Side-chain preferences of a nanobody against toxin HicA

A phenylalanine sat at the middle of this site on toxin HicA, on a strand lined with polar residues and beside a helix bearing glycines and a tryptophan. The binder was a nanobody. All structures and binding outcomes below were computed, and none was measured.

Target sequence: MIKVSALGSRNRKTFDDVMTEPPKSGIKWDDVVALIKAVGGTIKNNNGSRRKFQIGTTKFSTHEPHPKNVMDKGAVAGLKEWFVNCVGVDYE

Starting nanobody: EVQLVESGGGLVQPGRSLTLSCAASGFTFSFNMMGWYRQAPGKQRELVAAISPAYEIDADSVKGRFTISRDNAKNSIYLQMNSLRPEDTALYYCAAINLILGISYWGQGTQVTVSS

A model of the two together, with the target as the first chain:
Amino acid sequence: MIKVSALGSRNRKTFDDVMTEPPKSGIKWDDVVALIKAVGGTIKNNNGSRRKFQIGTTKFSTHEPHPKNVMDKGAVAGLKEWFVNCVGVDYE
Amino acid sequence: EVQLVESGGGLVQPGRSLTLSCAASGFTFSFNMMGWYRQAPGKQRELVAAISPAYEIDADSVKGRFTISRDNAKNSIYLQMNSLRPEDTALYYCAAINLILGISYWGQGTQVTVSS
């Protein structure tokens, strides 16, 4: 469960960007990693550029963007799907 | 026209395994999400697992017992279901969803029943 009111201003901006429809361009990998950690998630390196986010027992696997630090829009859309349908979002 | 055809459902005993298949036609795997959803009687449809070129999702409700996979040559996805429990009894749907455009396609569903 993501407690939106508990996010600091930087992580709140990243969260709001991820939740935007249609998917935003320019969302930075490092900002997403910071958000995942802030909500109690973990990040694991797998083979190559593959990374696994975990919050509770639900998991989201994706590729770290290379050479740019900007997430693919498809991955951003998937991250929103994961937040809403698996992790859960609580605005208060 | 886009069609999704599920197969592999059936009646199985608790603790056994089952593999569901979903064959897609009328589109490519491009950047679409494909996934398995399930709906038990009296419950809302829930995501079980999803896969795209960019990501994979494993839902909390199956606790790592189910694995989604993809075969691009056959335009198909699979759900390997291990250690099946009675609470996994549901109608399992294959879905293809363009999360950018908001367009979705659904199969008819395949019934999985886990019972002694």

Numbering is sequential along each chain and follows no antibody scheme. Each candidate was made from the running best, initially the starting nanobody.

Y55→H, in the binder's CDR2, gave looser predicted binding than the start. The tyrosine had rested against target F60, G74 and G78, whereas the histidine candidate could not be placed reliably. Glycines leave room on a helix face, which the larger ring may have filled better.

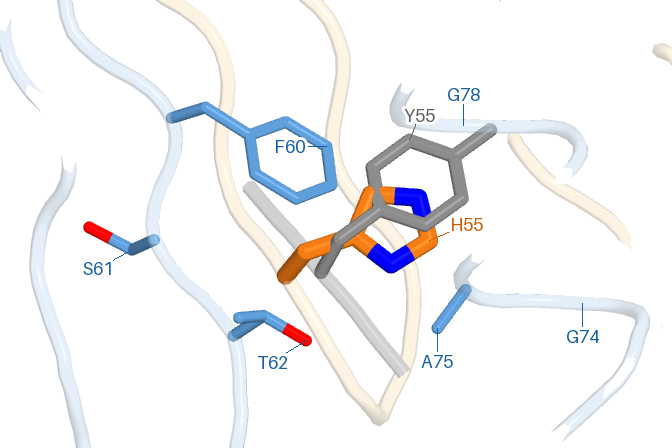
Y55→H near target F60, G74 and G78, with the old side chain gray, the new one orange and target residues blue. Dashes in these pictures mark polar contacts in a single prediction; the discussion ignores those that don't recur across predictions.

According to the prediction, A54→L in CDR2 made the binder far better at holding the target. Alanine had touched target A75 and formed a backbone hydrogen bond to T62. Leucine kept both and also reached D72 and G74, although binder Y55 lost its G74 contact. The longer nonpolar side chain probably covered more of the helix's beginning. This candidate became the running best.

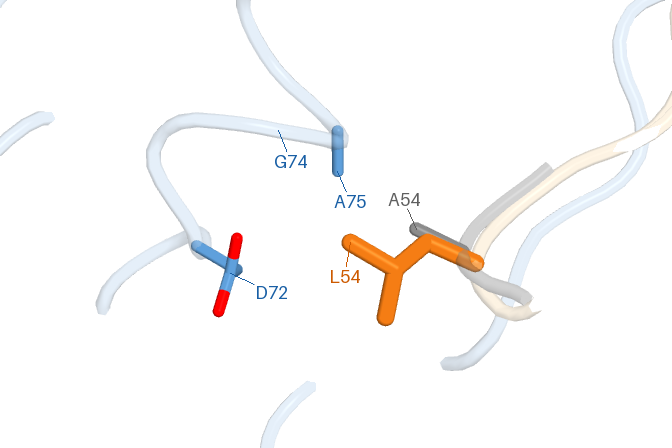
A54→L beside target D72, G74 and A75.

With L99→I in CDR3, the computed verdict was impairment. Leucine had lain against A77 and E81 on the target helix, but isoleucine found no lasting contact. Since the two are equal in size, the position of the branch likely mattered.

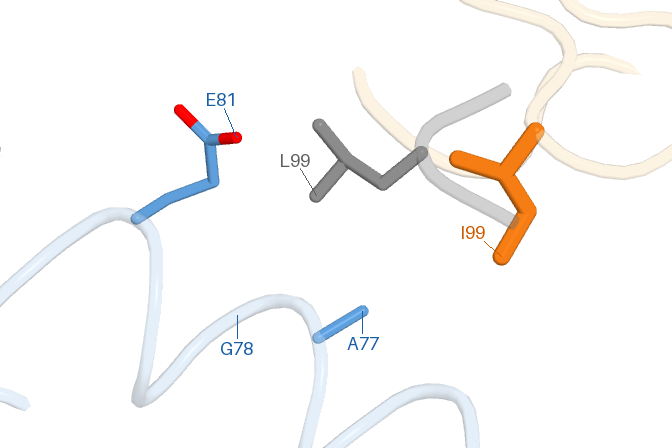
L99→I beside target A77, G78 and E81.

Y55→N produced far looser predicted binding than the running best. The tyrosine had been touching target F60, A75 and G78, and with asparagine no dependable binding arrangement emerged. A short polar amide was presumably a poor substitute for the ring's broad surface.

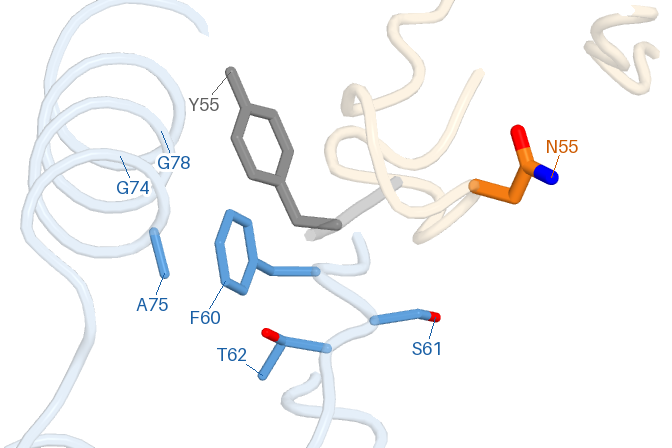
Y55→N, laid onto the earlier design's pose, near target F60, A75 and G78.

Together, F29→S in CDR1 and I57→M in CDR2 were predicted to improve the binder's hold. Position 29 made no stable target contact before or after. At 57, methionine retained isoleucine's contacts with target F60 and W82 and added G78, E81 and C86. Nearby, binder D58 gained a salt bridge to target K59 and a hydrogen bond to its backbone, while binder D60 gained a hydrogen bond to the backbone of target T58. A flexible methionine settling between strand and helix is a plausible explanation, but neither swap was tested alone. Both were carried forward.

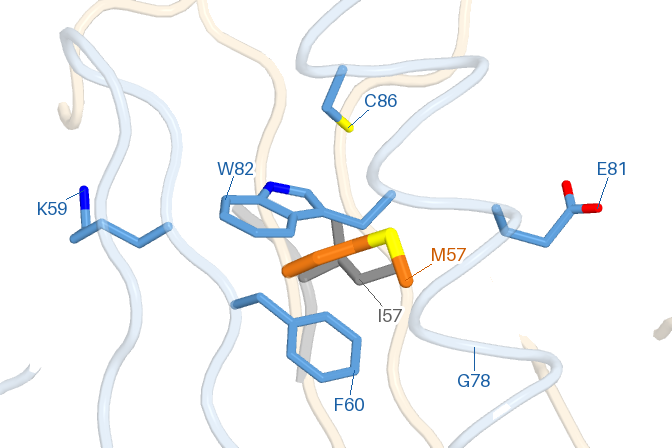
I57→M among target F60, G78, E81, W82 and C86.

When D58→Y was introduced in CDR2, the prediction was a large impairment. Aspartate had hydrogen-bonded along the target strand at T58 and K59 and paired with the lysine's positive charge. The tyrosine candidate had no trustworthy placement, perhaps reflecting the loss of that charge pair.

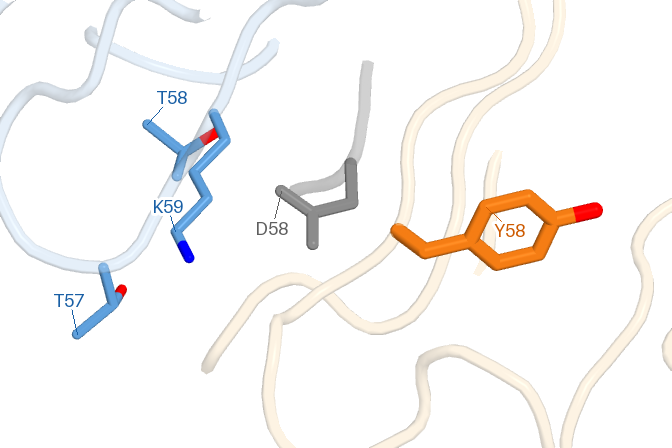
D58→Y beside target T57, T58 and K59.

L54→T combined with D58→Y gave far looser modelled binding than the running best. Both positions kept their main-chain hydrogen bonds, but threonine lost leucine's contact with target G74, and tyrosine lost aspartate's side-chain bonds to target K59. Binder Y55 picked up target A75, while binder D60 stopped packing against target T58. Backbone pairing apparently was not enough, though the threonine's share of the loss remained unclear.

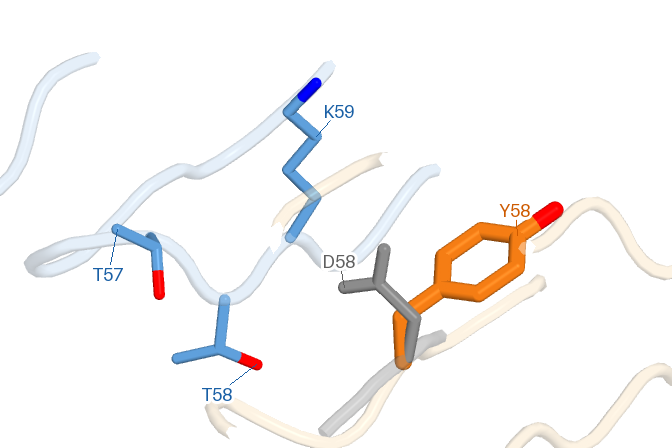
D58→Y from the paired swap, with target T57, T58 and K59.

The prediction had E56→W, in CDR2, making the binder better at gripping the target. Glutamate's salt bridge to target R50 disappeared, while the backbone pairing with S61 survived. Tryptophan lay against target K52, K59 and S61 and formed a further hydrogen bond to S61. Binder Y55 also gained contact with target T62, and binder D58 packed against K59. Lysines have long hydrocarbon stems that suit an aromatic ring, and covering them seemingly outweighed the lost salt bridge. This candidate became the running best.

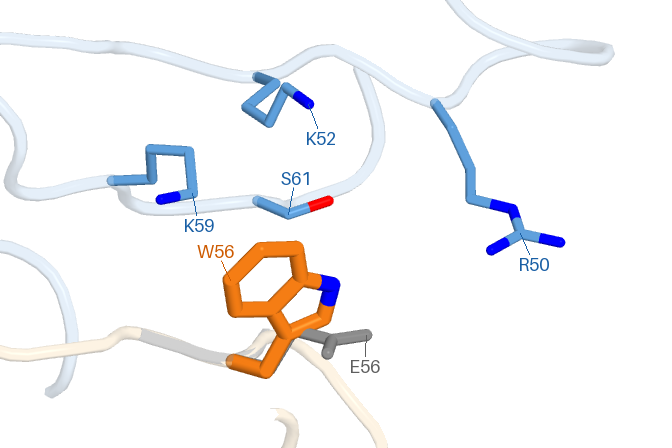
E56→W among target R50, K52, K59 and S61.

For Y55→S with M57→F, the computed verdict was severe impairment. Serine still touched target F60 and hydrogen-bonded to T62, but no longer reached A75 or G78. Phenylalanine met the same target residues as methionine. Meanwhile binder W56 came away from target K52 and K59, and binder L54 shifted from G74 to D72, suggesting that the pair disturbed its neighbours' fit.

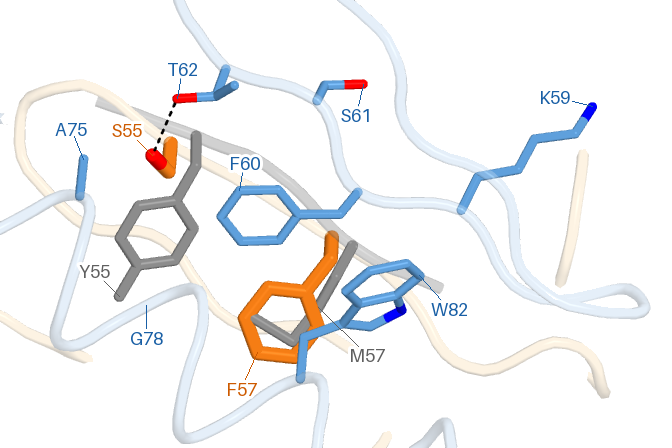
Y55→S and M57→F near target F60, T62, G78 and W82.

W56→M loosened predicted binding relative to the running best. Methionine preserved only the backbone pairing with target S61, giving up the packing against K52, K59 and S61 and the extra hydrogen bond. Binder Y55 also lost target T62. A nonpolar chain alone apparently could not replace the flat indole ring.

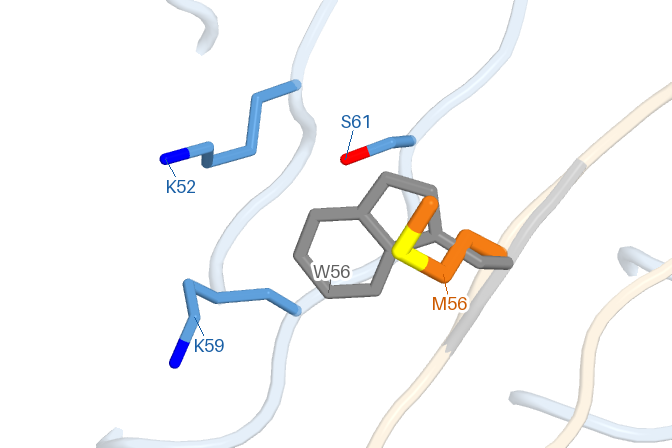
W56→M beside target K52, K59 and S61.

D58→Y, now in the design carrying W56, was predicted to make the binder far worse at holding on. Aspartate had both packed against target K59 and formed a salt bridge with it, and the tyrosine candidate could not be positioned with confidence. The tryptophan evidently did not compensate.

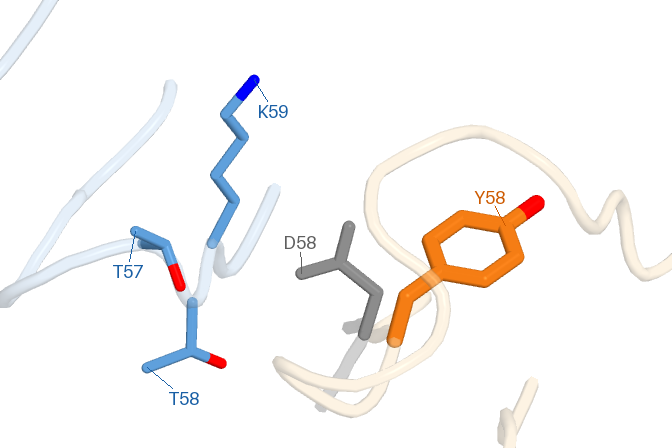
D58→Y alongside target T57, T58 and K59.

With D58→S, the modelled result was a large impairment. Serine maintained the main-chain hydrogen bonds to target T58 and K59, but lost aspartate's salt bridge, side-chain hydrogen bond and packing with K59. Because a small residue also fared badly, tyrosine's bulk was unlikely to be the whole problem, which pointed to the missing carboxylate.

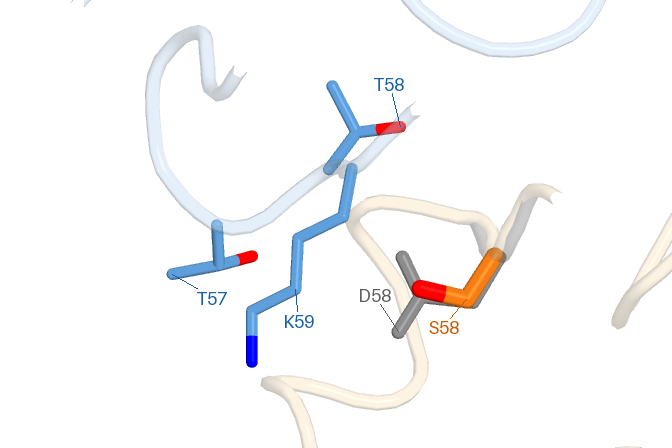
D58→S beside target T57, T58 and K59.

D58→R together with L99→F produced far weaker predicted binding than the running best. The original residues had engaged target T58 and K59 on the strand and A77 and E81 on the helix, and no reliable complex emerged without them. Arginine could have repelled the target lysine, but its effect could not be separated from the phenylalanine's.

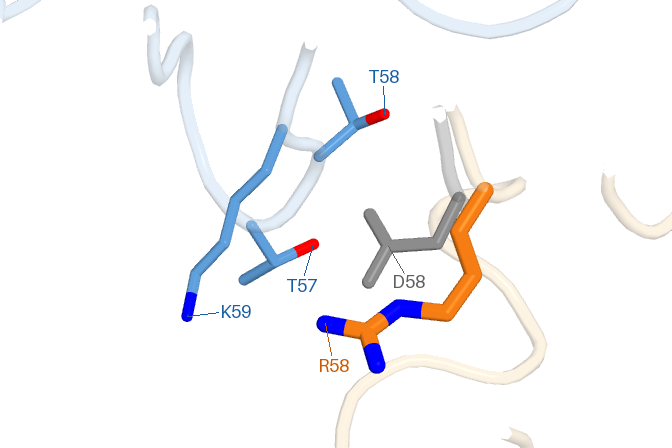
D58→R beside target T57, T58 and K59.

By the prediction, L54→Q with Y55→A left the binder worse at holding the target. Glutamine kept the backbone bond to target T62 and the G74 contact, and added A75. Alanine retained F60 but lost tyrosine's contacts with T62, A75 and G78. The lost contacts were at position 55, although neither swap was isolated.

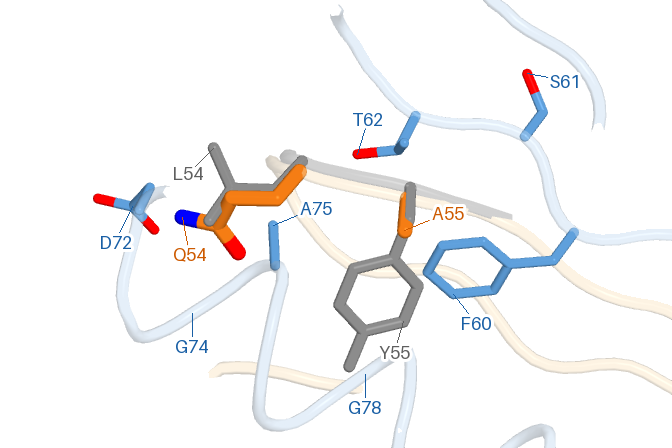
L54→Q and Y55→A near target F60, T62, G74, A75 and G78.

Introducing L99→D impaired computed binding. Aspartate kept neither of leucine's contacts with target A77 and E81. Elsewhere, binder L47, Y55 and I100 lost touch with target N85, T62 and P23, respectively. Repulsion from E81 may have contributed, but uncharged isoleucine had also lost contact, so leucine's shape seemed the common factor.

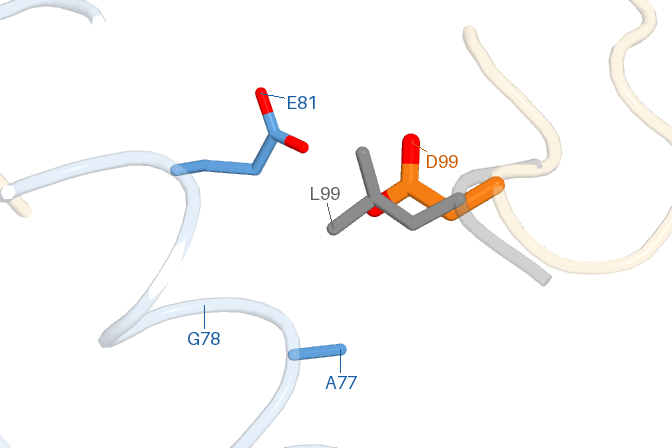
L99→D beside target A77, G78 and E81.

Against the running best, Y55→L gave far looser predicted binding. Leucine touched target F60 and T62 on the strand but missed A75 and G78 on the helix, and binder L54 lost its backbone hydrogen bond to T62. Hydrophobicity without the ring's shape and reach appeared insufficient.

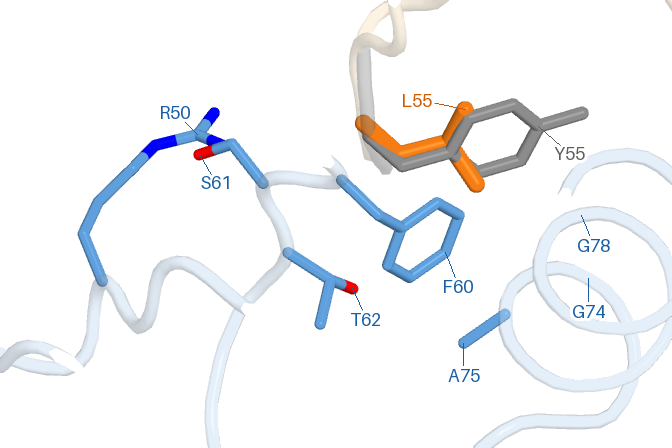
Y55→L near target F60, T62, A75 and G78.

According to the prediction, D58→T with A59→M, both in CDR2, made the binder far worse at holding the target. Aspartate had bonded to target T58 and K59, while alanine had only grazed T58 and C86. The new candidate's placement was too uncertain to assign contacts. Losing the charge pair again could explain the result, leaving methionine's own effect unknown.

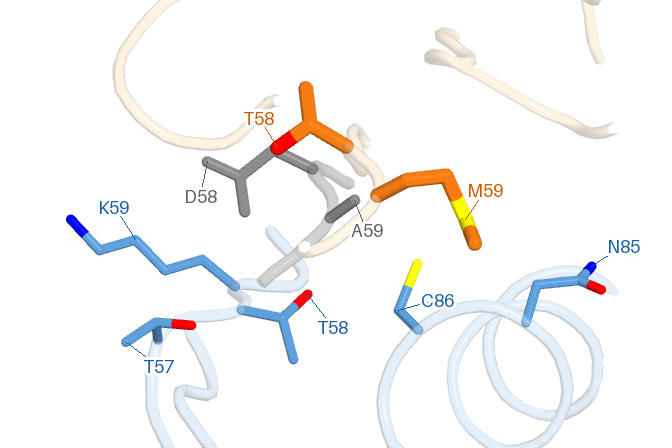
D58→T and A59→M near target T58, K59, N85 and C86.

For Y55→S alone, the computed verdict was impairment. Serine touched target F60 and T62 and hydrogen-bonded to the latter, but lost A75 and G78, while binder L54 moved from target G74 to D72. The decline was milder than when M57→F accompanied it. Phenylalanine at 57 had therefore probably added a cost, at least alongside this serine, even though its own contacts had matched methionine's.

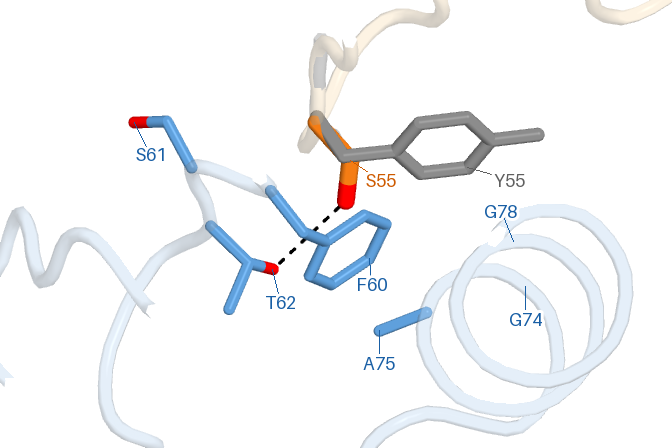
Y55→S near target F60, T62, G74, A75 and G78.

The best design overall carried F29→S, A54→L, E56→W and I57→M. Its predicted binding was far better than the start's, and its interface was modelled with confidence.

Final nanobody: EVQLVESGGGLVQPGRSLTLSCAASGFTSSFNMMGWYRQAPGKQRELVAAISPLYWMDADSVKGRFTISRDNAKNSIYLQMNSLRPEDTALYYCAAINLILGISYWGQGTQVTVSS

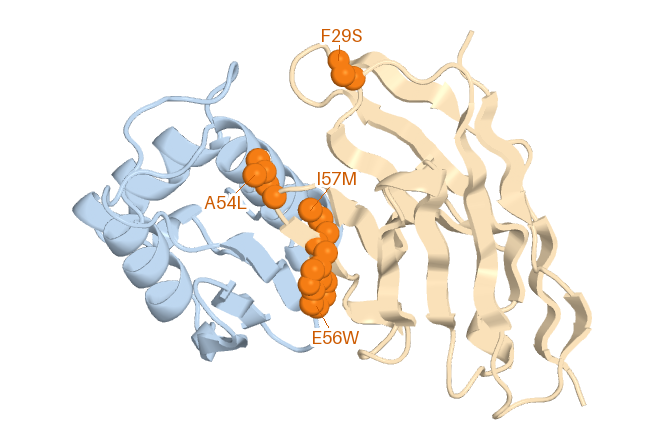
The final complex, with the target pale blue, the binder pale orange and the side chains that differ from the start as orange spheres.

The predictions favored a CDR2 whose backbone paired with the target strand from T58 to T62. Along it, they preferred leucine at 54 against the start of the target helix, tyrosine at 55 spanning strand and helix, and tryptophan at 56 across target K52 and K59. Flexible methionine appeared to suit 57, between target F60 and W82, while aspartate at 58 supplied a negative charge for K59. In CDR3, leucine at 99 was favored against target A77 and E81. The swaps to avoid, by these predictions, were smaller side chains at 55 or 56, isoleucine or aspartate at 99, and above all any that removed the carboxylate at 58.